# Mutating a nanobody against 5-hydroxyisourate hydrolase

The target is 5-hydroxyisourate hydrolase, an enzyme of uric acid breakdown, and the binder is a 116-residue nanobody.

Target sequence: MSGLSTHVLDAVTGKPAAGIRVALFRATDGEIAAADTNTDGRVPELLPGPIDAGNYRLSFDTGSYFETLGTETFYPEVSISFVVDDPDAHYHVPLLLSPFAYSTYRGS

Starting nanobody: QLQLVESGGGLVQAGGSMRLSCAASGSVTDDYAGWHRQAPGKQRELVAAIDGVATIYDDSVKGRFTISRDNTKNTVYLQMNSLKVEDTAVYYCARLLYDEDSRSYWGQGTQVTVSS

Predicted complex (target, then binder):
Amino acid sequence: MSGLSTHVLDAVTGKPAAGIRVALFRATDGEIAAADTNTDGRVPELLPGPIDAGNYRLSFDTGSYFETLGTETFYPEVSISFVVDDPDAHYHVPLLLSPFAYSTYRGS
Amino acid sequence: QLQLVESGGGLVQAGGSMRLSCAASGSVTDDYAGWHRQAPGKQRELVAAIDGVATIYDDSVKGRFTISRDNTKNTVYLQMNSLKVEDTAVYYCARLLYDEDSRSYWGQGTQVTVSS
């Protein structure tokens, strides 16, 4: 299935990070999609495919998430830039999140 | 019900190495696993976590500890090298199981004691 998806996992609790606002930006178009992570910490289809080739940025409102938990964080936001070069491919860009570190990769 | 079986703890001299294992005994499909530790009188803290190929390490263990997993054995490992006395703690494995309302599961813990 083509399109764009993500998930967020809270490394400290070991649980999905639900209710995080995720926004997708295209360099020339600004914000083109947004959704909150569901109870499984996922946005299964932030943007349906096919996805025009170009440079994109995912923005995760991690600051609000940690504020709700009463947890200090280094990250008011996490931004991940990535390239789409095959409009028919599926792009999964997940976030493994803690208050002072994060990691991402291109998933399946 | 998912059960986690931790193994590999014990006594080791400073500078030594140890590998902890966390095997899931139920049917499990998850991408997340983590190792946490609790030293006497301290709160439990994250040591390392893995989700897919993404990893996070606490700064105090970075370069010395490696989290990995073997999906064919449904087992997560923590390789601990260059151990220090301050690594002494009870180490807990955490796993996420999406199929059961995305609950995390914790092992009972295994003691690691590093002697000088």

The site comprises target strand residues H7, L9, D10, G14–P16, R42, L96–S98 and A101–S103, and loop residues A11–T13, D40, T104 and Y105. Numbering is sequential along each chain, with no antibody scheme. All structures are computer models, and the effects on binding are predicted from them, not measured.

## Step 1: I56Y

Would swapping the starting nanobody for the I56Y variant improve predicted binding?

Prediction: No, a large setback. In CDR2, I56 rests against target L96, L97, A101 and Y102. With tyrosine the nanobody cannot be placed reliably, suggesting that the ring is too large for this mostly hydrophobic patch.

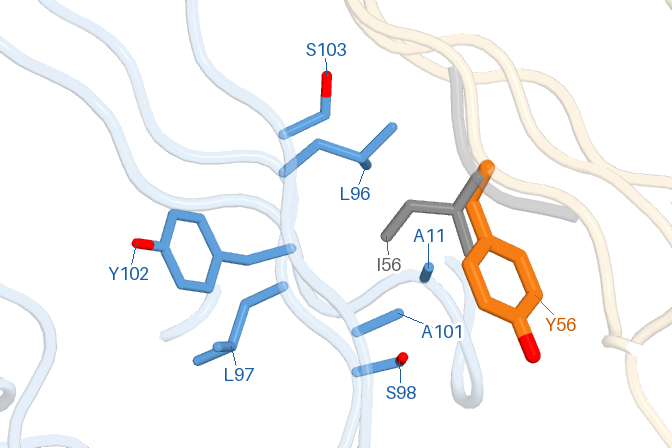
I56Y overlaid on the earlier pose near target L96, L97, A101 and Y102, with the old side chain gray, the new one orange and target residues blue. Only one of the repeated predictions is pictured each time, with dashes for its possible hydrogen bonds; some don't hold up in repeat predictions, and the text doesn't count them.

## Step 2: E100Y

Would E100Y hurt the binder's modelled grip?

Prediction: Yes, it would weaken binding greatly. E100 in CDR3 has no lasting target contact, yet the variant's pose is uncertain. The contacts do not explain this.

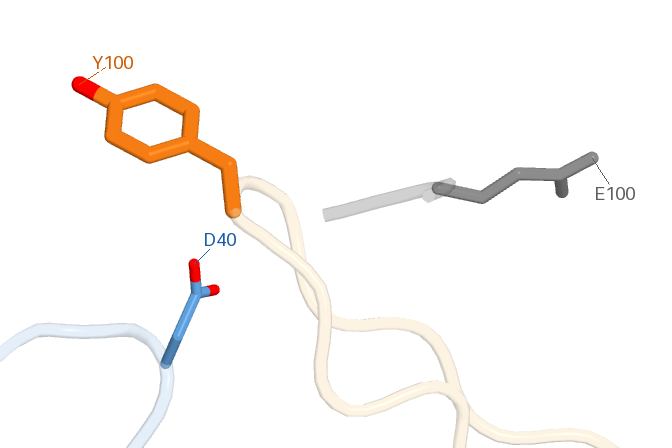
E100Y overlaid on the earlier pose, with target D40.

## Step 3: G52D

Does G52D lose or gain predicted affinity relative to the running best?

Prediction: It loses a great deal. G52 in CDR2 only grazes target Y105, and aspartate leaves no dependable pose. The loop may need glycine's backbone freedom or tolerate charge poorly here.

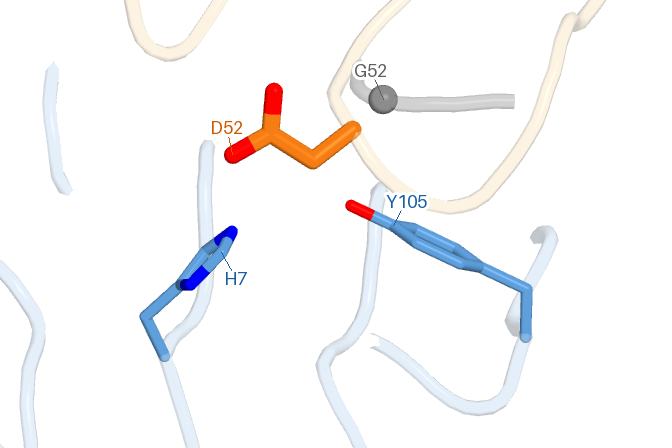
G52D overlaid on the earlier pose, with target H7 and Y105.

## Step 4: A54Y

Is A54Y expected to outperform the running best?

Prediction: No, it underperforms badly. The methyl of A54 in CDR2 sits against target L96, S103 and Y105. Tyrosine yields no convincing complex, probably because its rigid ring lacks room.

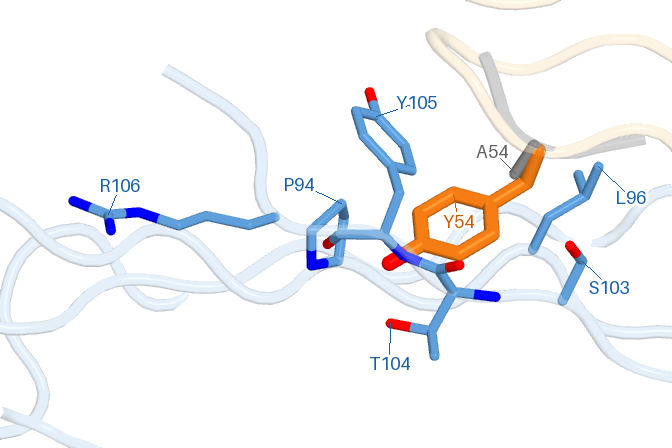
A54Y overlaid on the earlier pose, with target L96, S103 and Y105.

## Step 5: A49I

Does A49I compromise modelled recognition of the target?

Prediction: Yes, severely. A49 in CDR2 brushes target A11 and L96, and with isoleucine no clear pose emerges. A branched side chain may crowd the interface or the nanobody itself.

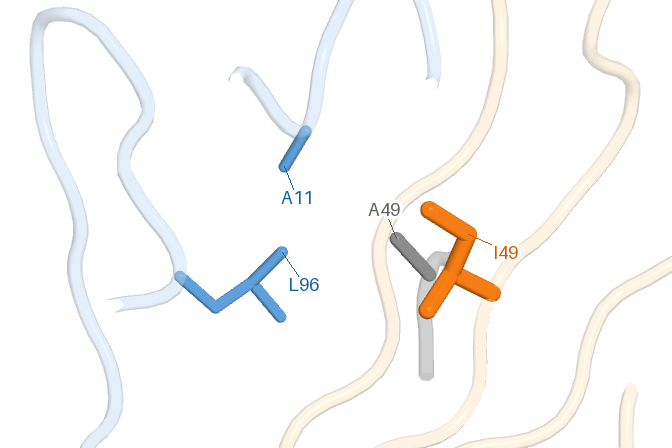
A49I with target A11 and L96.

## Step 6: S104H

Would replacing the running best with the S104H variant improve predicted binding?

Prediction: No, a major setback. S104 in CDR3 lightly touches target T13, G14 and K15. The histidine variant has no reliable placement, perhaps because imidazole is too bulky beside this segment.

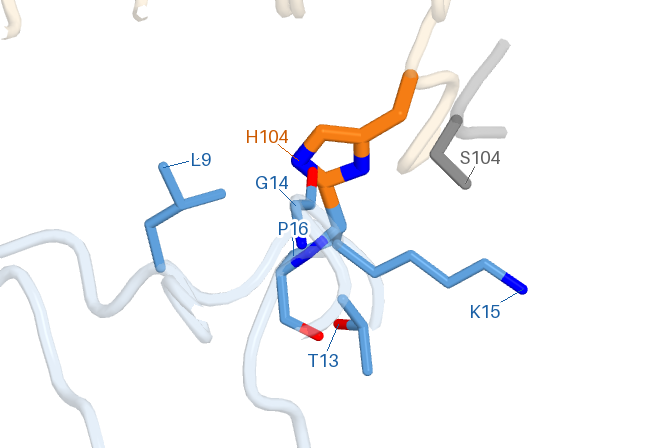
S104H with target T13, G14 and K15.

## Step 7: L96Y

Would L96Y loosen the binder's modelled hold?

Prediction: Yes, it would weaken binding. Binder L96, in CDR3, lies against target L9 and P16. Tyrosine keeps both contacts, and binder Y98 now meets target H7. However, hydrogen bonds from binder D51 to target H7 and binder S102 to target D40 disappear, suggesting that the ring displaces its neighbours.

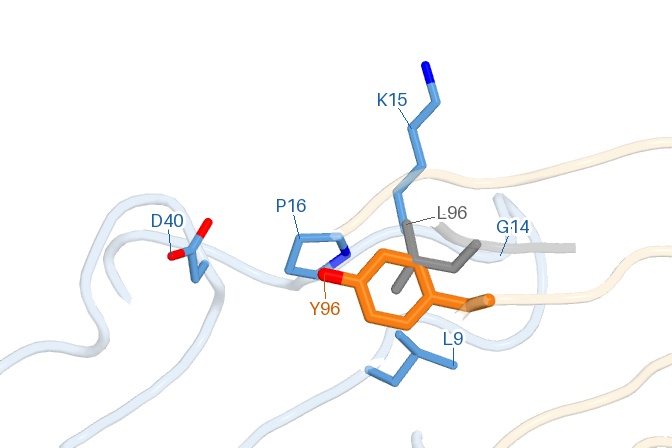
L96Y with target L9, P16 and D40.

## Step 8: A54M

Does predicted affinity fall or rise with A54M?

Prediction: It falls. Methionine keeps alanine's partners and also reaches target P94, L95 and T104. Extra contact evidently need not help: as with tyrosine, the likely cost is fitting a larger residue into a tight space.

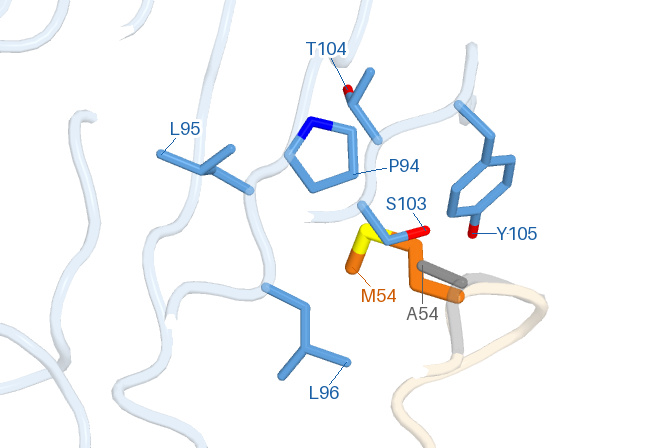
A54M with target P94–L96 and S103–Y105.

## Step 9: D51A

Is it fair to expect D51A to outperform the running best?

Prediction: Yes, it does, and becomes the running best. D51 in CDR2 hydrogen-bonds to target H7 but also lies against hydrophobic target L9 and L96. Alanine keeps only the L96 contact and may avoid the cost of burying a charge.

Elsewhere, binder D31 gains a salt bridge to target R42, and binder Y98 a hydrogen bond to target H7. Framework H36 trades packing against target V12 for a hydrogen bond to its backbone. These shifts may also contribute.

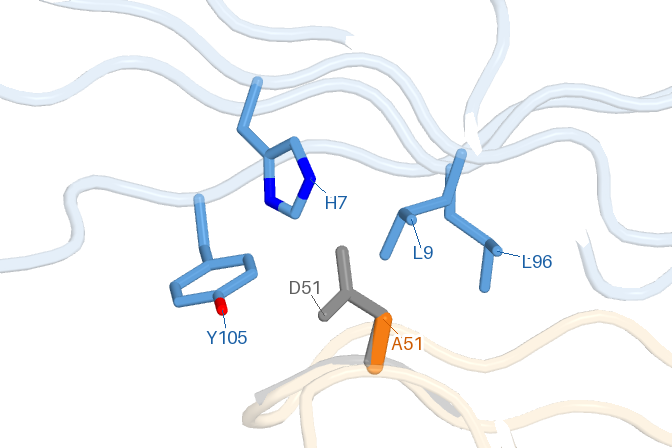
D51A with target H7, L9, L96 and Y105.

## Step 10: A51G

Does A51G impair modelled recognition?

Prediction: Yes, greatly. Glycine removes the methyl that meets target L96, and the pose becomes uncertain. Lost hydrophobic contact and a looser loop are both plausible causes.

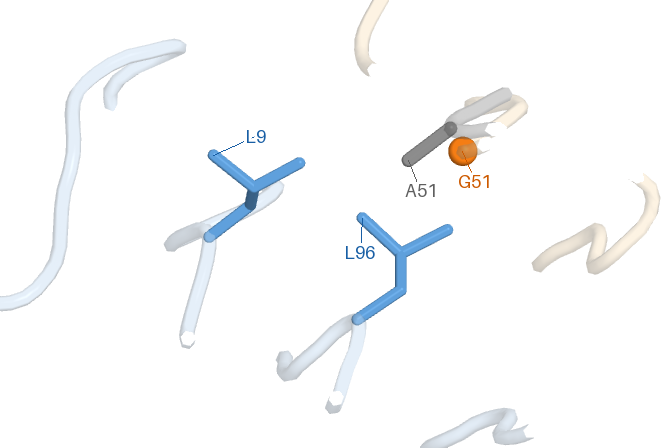
A51G with target L9 and L96.

## Step 11: I56T

Would adding I56T to the running best improve predicted binding?

Prediction: No, a large setback. Smaller, polar threonine gives no trustworthy pose. Together with I56Y, this suggests that target L96, L97, A101 and Y102 suit both the size and the hydrophobicity of isoleucine.

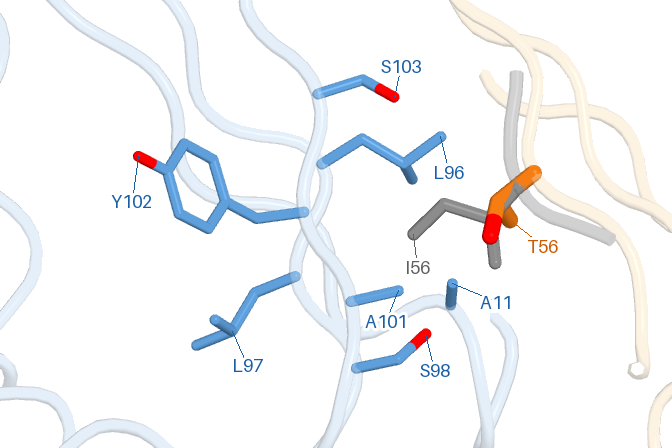
I56T with target L96, L97, A101 and Y102.

## Step 12: T55F

Would T55F hurt the binder's modelled grip?

Prediction: Yes, sharply. T55 in CDR2 only skims target L96 and S103 in the running best, yet phenylalanine leaves the complex poorly defined. The ring might disturb the segment carrying binder A54 and I56.

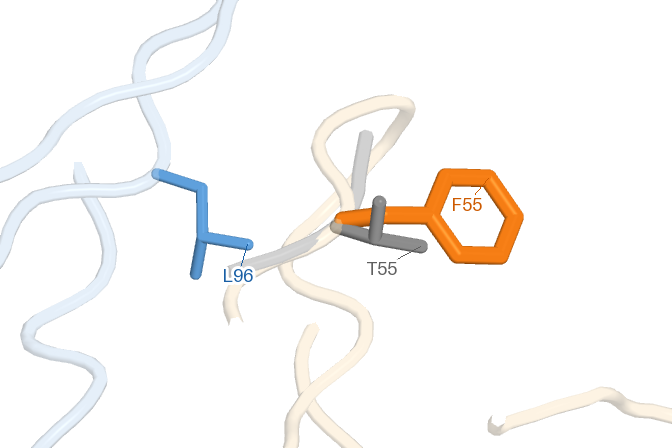
T55F overlaid on the earlier pose, with target L96.

## Step 13: S104T

Does S104T lose or gain predicted affinity?

Prediction: It gains affinity, and joins D51A in the running best. By this step, binder S104 hydrogen-bonds to the backbone of target G14. Threonine keeps that bond and adds packing against G14, plausibly through its extra methyl, without histidine's bulk. The backbones of binder A51 and G52 also gain hydrogen bonds to target Y105.

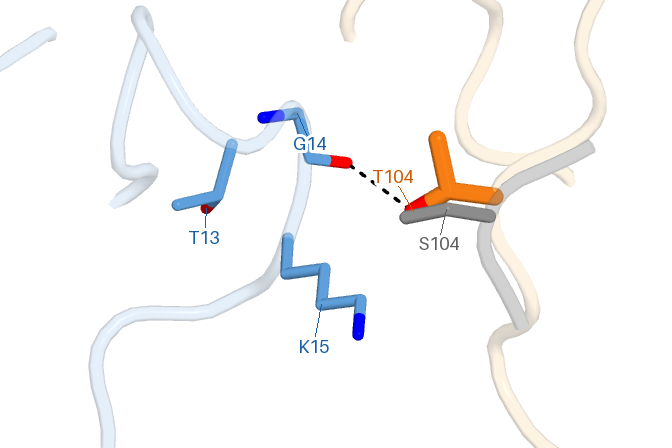
S104T with target T13, G14 and K15.

## Step 14: A51L/L96N

Is A51L/L96N expected to bind better than the running best?

Prediction: No, it underperforms. Binder L51 reaches target L9 as well as L96 but loses the backbone bond to target Y105. Binder N96 merely brushes target G14, K15 and P16, where leucine sits against P16. New contacts from binder A49 to target L96 and binder A54 to target T104 do not compensate. Either mutation, or both, could be responsible.

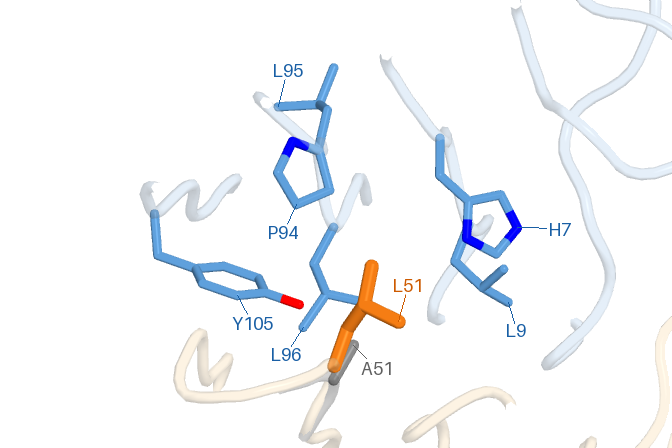
A51L with target L9, L96 and Y105.

## Step 15: V53G/E100Y

Does V53G/E100Y compromise modelled recognition?

Prediction: No, recognition improves, and both mutations are kept. In CDR2, valine's packing against target Y105 shrinks to a glancing touch, and the backbone bonds from binder A51 and G52 to Y105 vanish. Binder Y100, like E100, has no stable target contact.

The contacts do not explain the gain. Glycine may relax the loop, and E100Y fares badly in step 2, but neither mutation is tested alone in this background, so neither gets the credit.

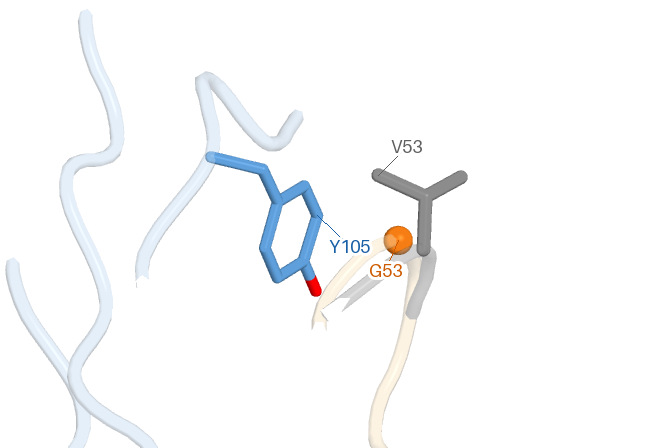
V53G with target Y105.

## Step 16: T29S

Would swapping the running best for the T29S variant improve predicted binding?

Prediction: No, it is a lateral change and is not kept. Neither residue at this CDR1 position steadily engages the target. Binder D31 loses its contact with target H7, at little apparent cost.

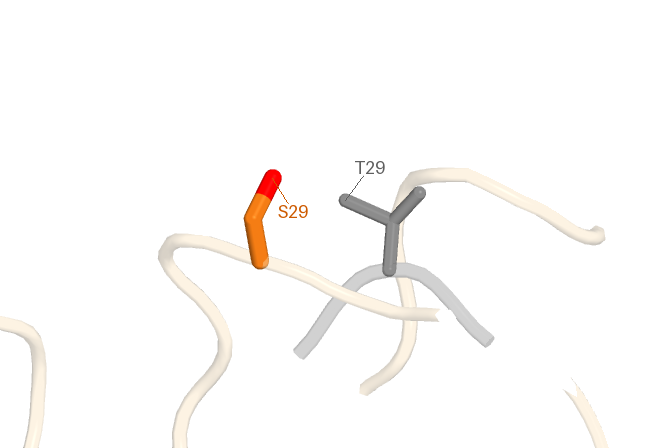
T29S with the old binder overlaid on the new pose and no target residue close enough to draw.

## Step 17: G53I

Would G53I loosen the binder's modelled hold?

Prediction: Yes, it would weaken binding, so glycine stays. Isoleucine restores packing against target Y105, so the contacts alone do not account for the loss. A β-branched residue may restrict the loop's shape.

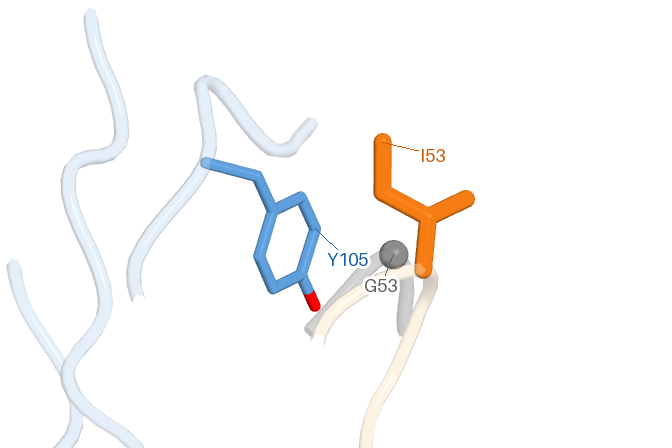
G53I with target Y105.

## D51A/V53G/E100Y/S104T

The best design overall carries these four mutations. It is predicted to bind far better than the start, with moderate confidence in the modelled interface.

Final nanobody: QLQLVESGGGLVQAGGSMRLSCAASGSVTDDYAGWHRQAPGKQRELVAAIAGGATIYDDSVKGRFTISRDNTKNTVYLQMNSLKVEDTAVYYCARLLYDYDSRTYWGQGTQVTVSS

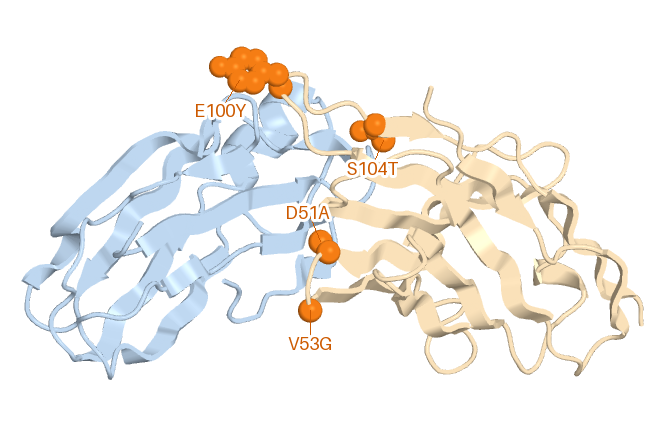
The final complex, with the target pale blue, the binder pale orange and the mutated side chains as orange spheres.

The predictions favor a compact CDR2 around target L96: alanine at binder positions 51 and 54, isoleucine at 56, glycine at 52 and probably 53, and threonine at 55, whose backbone hydrogen-bonds to target S103.

In CDR3 they favor leucine at 96 against target P16, and a small hydroxyl-bearing residue at 104, preferably threonine, bonded to the backbone of target G14. Other contacts come from positions never mutated. Binder Y32 bonds to the backbone of target A11 and lies against target A11, G14 and L96. Binder D31 pairs with target R42, while binder L46 and Y98 meet target A11 and D40 respectively.

The predictions disfavor added bulk at binder positions 49, 54 and 55, aspartate at 51 or 52, glycine at 51, isoleucine at 53, threonine at 56, and the rings tried at 56, 96 and 104. At this site, close fit appears to matter more than added contact.